Swapping side chains on a minibinder against a TPM domain

The surface this binder covers, on a TPM domain-containing protein from Bacteroidota, is the edge of a beta sheet together with the helices on either side. The 73-residue minibinder pairs a short strand with that edge and rests its first and third helices alongside. Every structure and effect described here is computed, with a prediction rather than an experiment deciding each outcome.

Target sequence: MAEKLFSKADRDIIIGAIRNAEKKTSGEIQVHIENHCKGDVLDRAAEVFEKLKMHKTAQRNAVLFYLAVLDHKFAILGDAGINQVVPKDFWENIKEEMLVHFKTKAYTEGLRIGIEMSGKQLQQHFPYDHEGDINELPDEISFE

Starting binder: DKWEKASSEEVKELYEIYQQYQNKKIKNMEELVKLLKELLKKHPKHPKRYIRFMKFLFGDKFDEILKLIFKNQ

Predicted structure:
């Protein structure tokens, strides 16, 4: 099970990054980790996105970080609200930065950096509304 | 050693069509369906992918859209 590859400290780092990013934005971030990805990574990530109901945020502003550790596959899915505001090359830059860490088996650091980079953009376009914001998705890591 | 990576950039064209529809730049359902058919023709190896994202984006209209896309086939 992929859960065994991530220590308590690793999970705390990832969840902390999610919470830190979400403090400054109405955007929602979830991480899904599994060992194996059957088929195309984007198709599997989209399936997970639907299963986690991430397309149902009010502002269409959820971001999924999907990682299949042993198959060496990952994907970043932003919903429609995010995709209409992010700059050119935004997703490519994040993928490249995360890949640098994944190639050295630094999975936790790769995820942390990807979440941080996404959070900075979410903050600019979906700033946190202290009075009106509701956390719509859980912060816990989804394992399979 | 080799990594496979992907992102929502790969379906950006669909998100752009959705945005145009939401912003009323696409006049009616007939025009929307035409653009979606053209998009599916550009990506013949990933029809399930685009169908899934259309379901995410179009919600209650998805069943109608799907019927109209495949009506003449």
């Amino acid at each position: 099970m992929a859960e065994k590859l991530f220590s308590k400290a690793d999970r705390d780092i990832i969840i902390g990054a999610i919470r830190n990013a979400e403090k400054k934005t109405s955007g929602e971030i979830q991480v899904h980790i599994e060992n194996h990805c059957k088929g195309d990574v984007l198709d599997r990530a989209a399936e997970v996105f639907e299963k986690l109901k991430m397309h149902k945020t009010a502002q269409r502003n959820a971001v999924l970080f999907y990682l299949a550790v042993l198959d060496h596959k990952f994907a970043i899915l932003g919903d429609a609200g995010i995709n209409q505001v992010v700059p050119k090359d935004f997703w490519e830059n994040i993928k490249e930065e995360m890949l640098v860490h994944f190639k050295t088996k630094a999975y936790t650091e790769g995820l942390r950096i990807g979440i941080e980079m996404s959070g900075k953009q979410l903050q600019q376009h979906f700033p946190y509304d202290h009075e009106g914001d509701i956390n719509e998705l859980p912060d816990e890591i989804s394992f399979e | 050693d080799k990594w496979e990576k992907a992102s929502s950039e790969e379906v950006k064209e669909l998100y752009e069509i959705y945005q145009q529809y939401q912003n009323k730049k696409i006049k009616n359902m007939e025009e929307l369906v035409k653009l979606l058919k053209e998009l599916l023709k550009k990506h013949p190896k990933h029809p399930k992918r685009y169908i899934r994202f259309m379901k995410f984006l179009f919600g209650d209209k998805f069943d109608e859209i799907l019927k109209l896309i495949f009506k003449n086939q």

Each trial makes one or more swaps in the incumbent, the best design so far, and is judged against it. The starting binder is the first incumbent.

Trial 1 makes E10L and V11L in the binder's first helix, where Glu10 rests against target Leu42 and Val11 only grazes it. The pair is computed to be strongly unfavorable. The model finds no reliable placement for this binder, so there are no new contacts to read, and neither swap can be singled out.

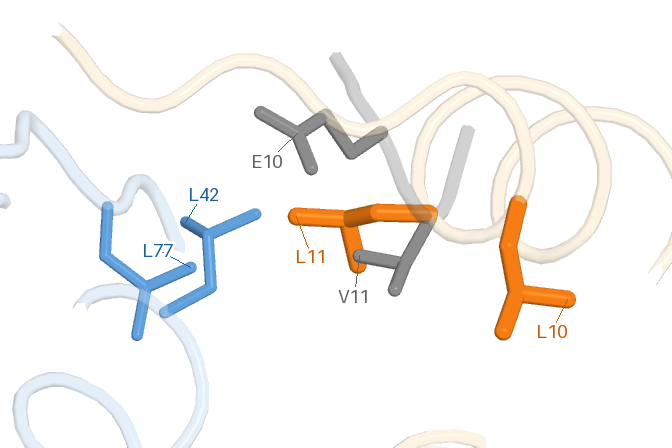
E10L and V11L, with old side chains in gray, new ones in orange, and target Leu42 and Leu77 in blue. The close-ups each come from a single predicted structure, whose polar contacts are dashed; the text goes by what most predictions agree on, which may be fewer bonds.

Trial 2 combines E4D with E10V. Binder Glu4, in the strand, forms a salt bridge with target Lys73 and a hydrogen bond to the backbone of target Val41, while Glu10 lies on target Leu42. Predicted binding is greatly reduced. Asp4 keeps the strand pairing but loses both polar links, probably because it is shorter, and Val10 makes no lasting contact. Either swap could be responsible.

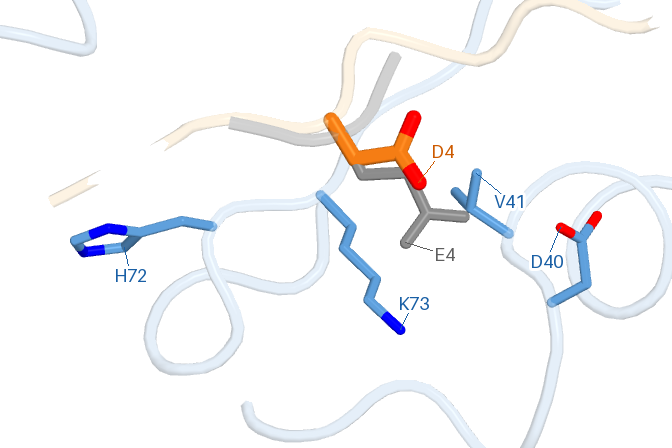
E4D beside target Asp40, Val41, His72 and Lys73.

Trial 3 reverses a charge on the strand with K5E. Binder Lys5 lies across target Phe74, Lys95 and Leu99 and pairs with target Glu92. The swap is predicted to be neutral and is not kept. Glu5 sits near the like charge of target Glu92 but forms a salt bridge with target Lys95, so gains and losses may cancel.

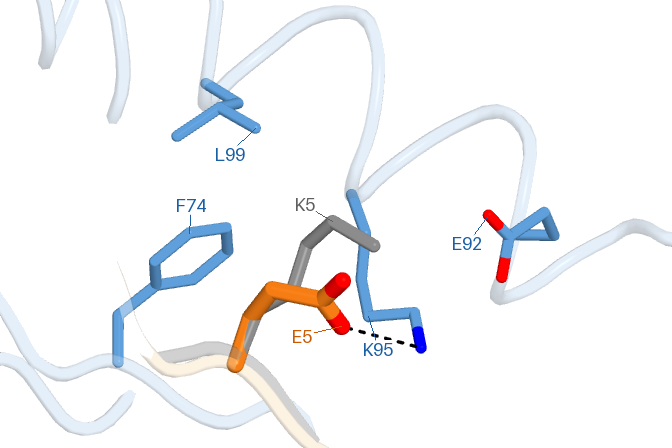
K5E among target Phe74, Glu92, Lys95 and Leu99.

Trial 4 makes F56H in the third helix. Binder Phe56 nestles against target Ala46, Phe49, Glu50 and His55, and its backbone hydrogen-bonds to target Arg60. Predicted binding is essentially unchanged, and the incumbent stays. His56 keeps the same contacts, suggesting that this site accepts a smaller, more polar ring.

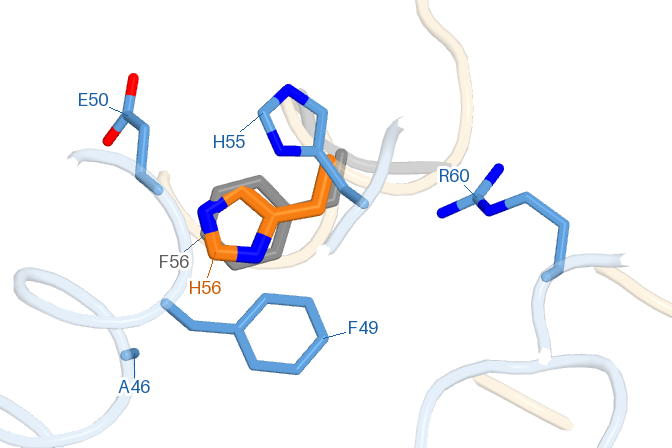
F56H against target Ala46, Phe49, Glu50, His55 and Arg60.

Trial 5 tries E10W alone, replacing the glutamate that touches target Leu42. The calculation strongly disfavors it. Trp10 still reaches that leucine, but hydrogen bonds from binder Glu4 to target Val41 and from binder Ser8 to target Trp91 disappear. A hydrophobic residue here may alter how the strand and first helix sit, though the contact at position 10 does not itself explain the loss.

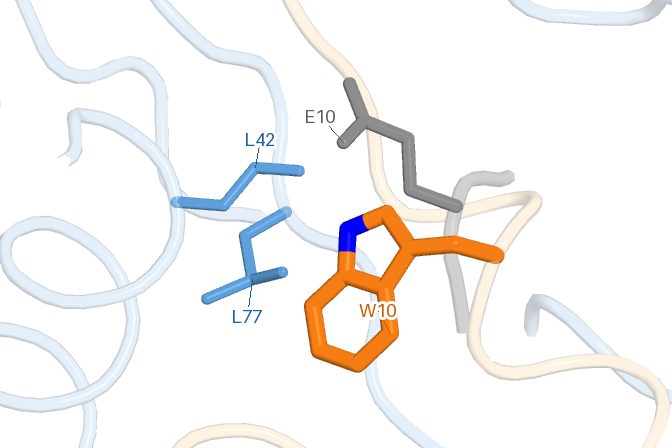
E10W near target Leu42 and Leu77.

Trial 6 makes W3N in the loop before the strand. Binder Trp3 occupies a pocket formed by target Leu67, His72, Lys73, Phe74, Leu99, Phe102 and Tyr107. The swap is predicted to be highly deleterious. Asn3 has no stable contact with the target, and a small polar side chain probably leaves this largely hydrophobic pocket empty.

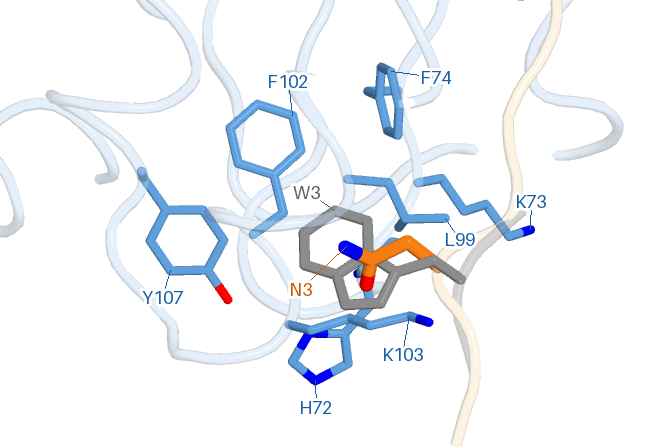
W3N with target His72, Phe74, Leu99, Phe102 and Tyr107 nearby.

Trial 7 pairs E38K in the binder's second helix with F70E in its fourth. Neither original residue is in regular contact with the target. The calculation shows no clear preference, so the incumbent remains. The new side chains also stay off the interface, which likely explains the indifference.

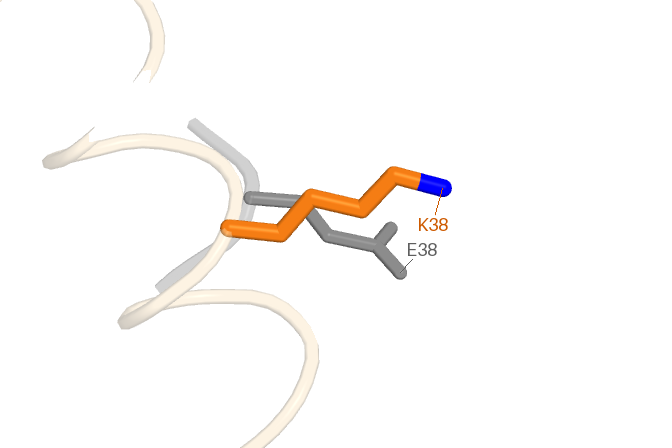
E38K, with no target residue close enough to be drawn.

Trial 8 makes W3M, replacing the tryptophan that lies among the target's aromatic rings and leucines. Predicted binding is reduced. Met3 holds on to target His72, Phe74, Leu99 and Phe102 but misses Leu67, Lys73 and Tyr107. A flexible hydrophobic chain seems to do part of the ring's job, which fits a smaller penalty than asparagine incurs.

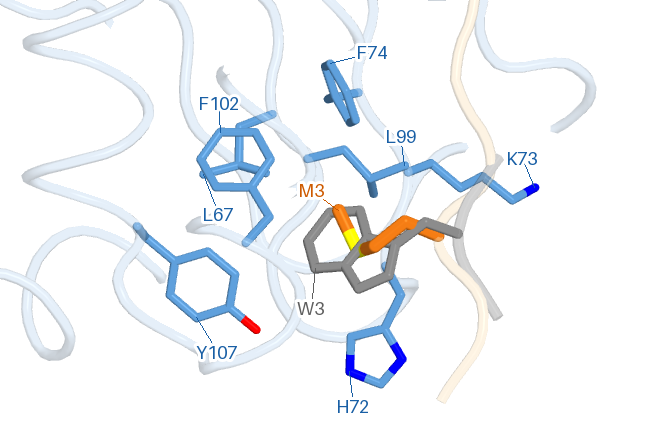
W3M among target Leu67, His72, Phe74, Leu99, Phe102 and Tyr107.

Trial 9 introduces E9M and E10I. Binder Glu9 only brushes target Trp91, and Glu10 leans on target Leu42. This combination is computed to be very unfavorable. Met9 finds target Lys88, but Ile10 loses touch with the target, and binder Glu4, Ser8 and Tyr15 each give up a hydrogen bond. Hydrophobic replacement of Glu10 again accompanies a large loss, although only E10W isolates that position.

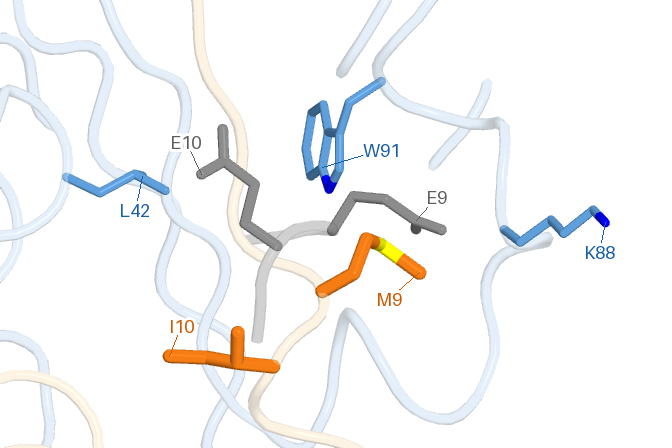
E9M and E10I near target Leu42, Lys88 and Trp91.

Trial 10 makes W3S, at the binder residue that spans the pocket from target Phe74 to Tyr107. It is heavily disfavored by the calculation. Ser3 merely skims target His72 and Leu99. Taken with asparagine and methionine, this suggests that the pocket rewards a large nonpolar surface.

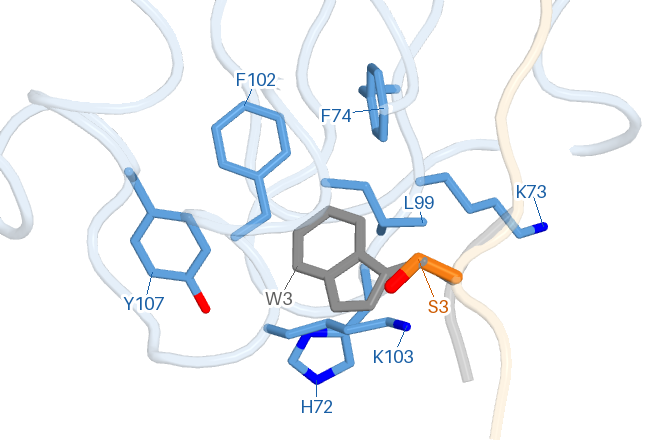
W3S beside target His72, Phe74, Leu99, Phe102 and Tyr107.

Trial 11 places S7W at the end of the strand. Binder Ser7 fits against target Trp91 and Lys95 and hydrogen-bonds to the lysine. Predicted binding is sharply reduced. Trp7 touches the same residues without that bond, and neighboring Ser8 loses its bond to target Trp91. The bulky ring may disturb a closely fitted polar junction.

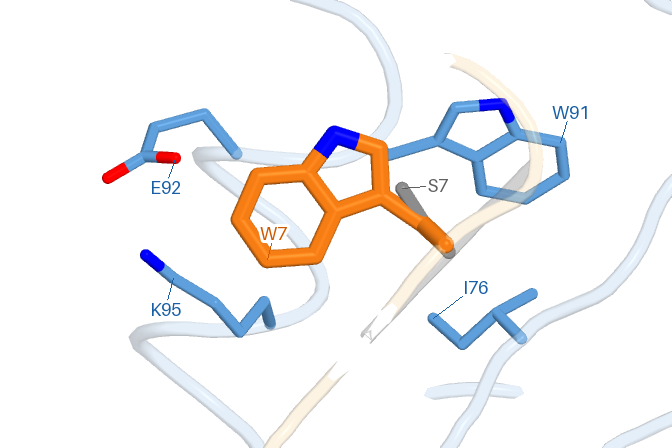
S7W next to target Ile76, Trp91, Glu92 and Lys95.

Trial 12 makes F56W, enlarging the ring that lies against target Ala46, Phe49, Glu50 and His55. The swap is computed to be favorable and enters the incumbent. Trp56 retains that packing and adds a hydrogen bond to target Glu50. The indole NH, a donor that phenylalanine lacks, plausibly supplies the gain, although contacts around binder Ser8 also shift.

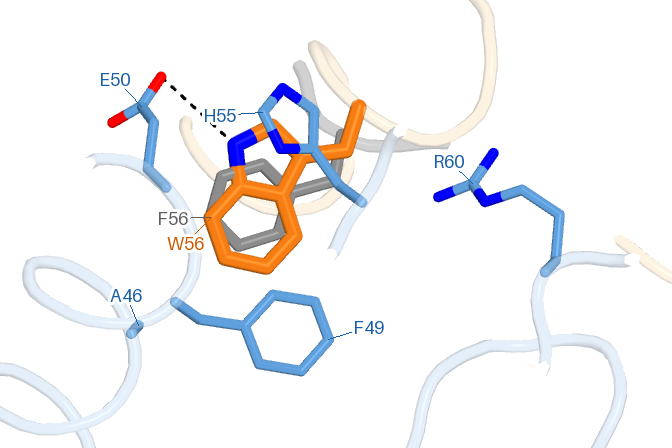
F56W against target Ala46, Phe49, Glu50, His55 and Arg60.

Trial 13 adds Y15F and Q19F in the first helix. Binder Tyr15 hydrogen-bonds to the backbone of target Gly78 and lies on target Asp79, Ala80 and Asn83, while binder Gln19 touches target Gln84. Together they are predicted to be neutral, and the pair is set aside. Phe15 keeps the packing but lacks the hydroxyl for the bond, while Phe19 spreads over target Ala80, Gly81 and Gln84. A loss at one position may offset a gain at the other.

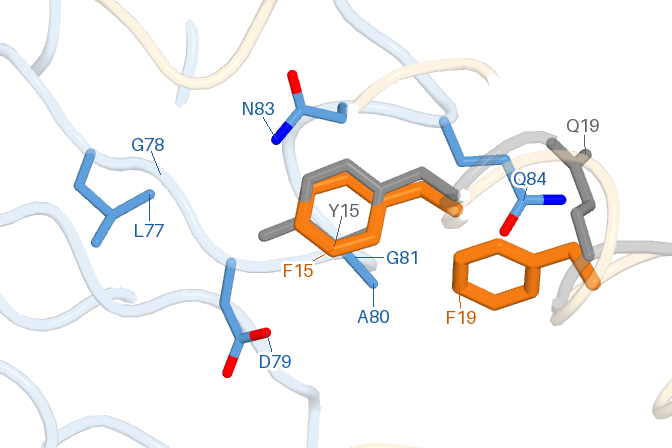
Y15F and Q19F along target Gly78, Asp79, Ala80, Gly81, Asn83 and Gln84.

Trial 14 combines K5F with Q19F. In the incumbent, binder Lys5 contacts target Phe74, Lys95 and Leu99, with its salt bridge now to target Glu96, and binder Gln19 meets target Gln84. Predicted binding is improved, and both swaps are carried forward. Phe5 lies against target Phe74, Ala75, Ile76 and Lys95, and Phe19 again covers target Ala80, Gly81 and Gln84. Both rings probably bury more nonpolar surface, but neither is tested alone, so the credit belongs to the pair.

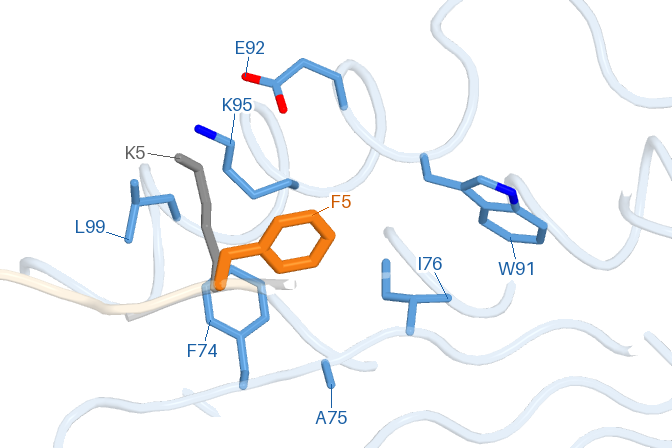
K5F among target Phe74, Ala75, Ile76, Trp91 and Lys95.

Trial 15 makes R52I and W56L in the third helix. Binder Arg52 rests on target Ala46 and Glu47 and forms a salt bridge with target Glu50, which also accepts the hydrogen bond from binder Trp56. Predicted binding is about the same, so the incumbent stands. Both links to Glu50 vanish, but Leu56 keeps the packing, Ile52 additionally reaches target Asp43, and binder Lys48 pairs with target Glu47. These new contacts may compensate.

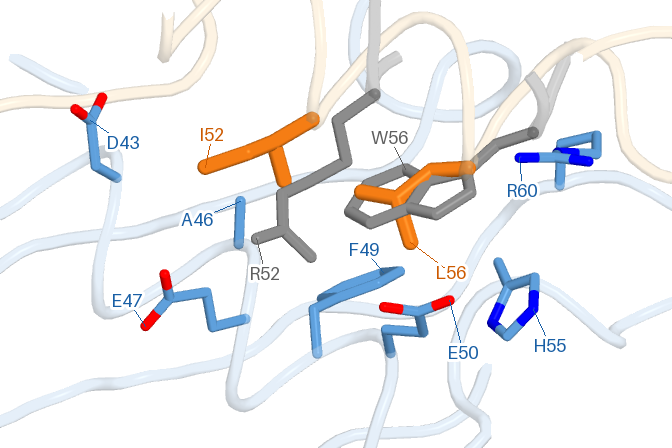
R52I and W56L facing target Asp43, Ala46, Glu47, Phe49, Glu50 and His55.

Trial 16 joins W3S with W56Q, replacing the binder tryptophans in the pocket by target Phe74 and on the patch around target Phe49. The pair is predicted to be deleterious and is dropped. Ser3 again hardly reaches the target. Gln56 hydrogen-bonds to the backbone of target Ala46 but no longer lies against target Phe49 or Glu50. The vacated pocket is a likely cause, given the result for W3S alone, while the effect of Gln56 cannot be separated.

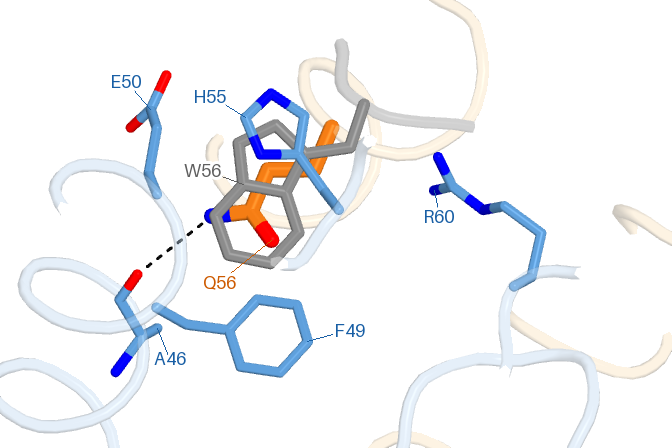
W56Q near target Ala46, Phe49, Glu50, His55 and Arg60.

The best design is the incumbent from trial 14, carrying K5F, Q19F and F56W. The calculation strongly favors it over the starting binder and models its interface with confidence.

Final binder: DKWEFASSEEVKELYEIYFQYQNKKIKNMEELVKLLKELLKKHPKHPKRYIRFMKWLFGDKFDEILKLIFKNQ

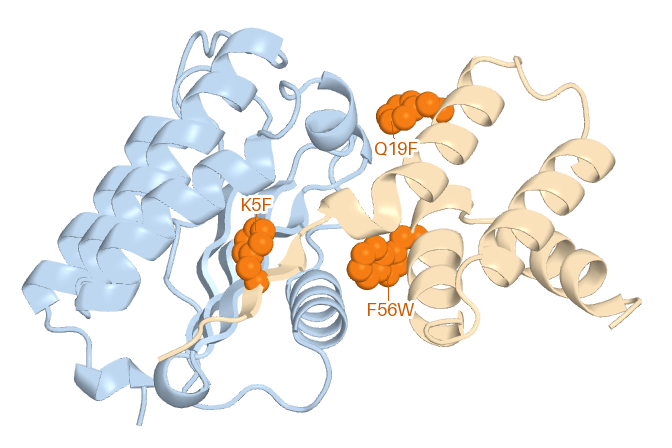
The final complex, with the target in pale blue, the binder in pale orange and the side chains that differ from the start as orange spheres.

The predictions favor a binder that pairs its backbone with the target's sheet edge at His72, Phe74 and Ile76 and fills the adjoining pocket with tryptophan at position 3. Methionine is only a partial substitute there, and small polar residues are costly. Nearby, they favor keeping binder Ser7 over a bulky ring and Glu10 over a hydrophobic residue. Binder Glu4, which reaches target Lys73, also looks worth keeping, although that evidence comes from a paired swap.

Aromatic rings are favored at particular sites: phenylalanines at binder positions 5 and 19, taken together, and tryptophan at 56, where it can both pack and donate a hydrogen bond to target Glu50. Position 56 is fairly tolerant, with histidine matching phenylalanine and leucine accepted alongside Ile52. The changes to avoid, on these predictions, are shrinking Trp3, crowding position 7 and making position 10 hydrophobic.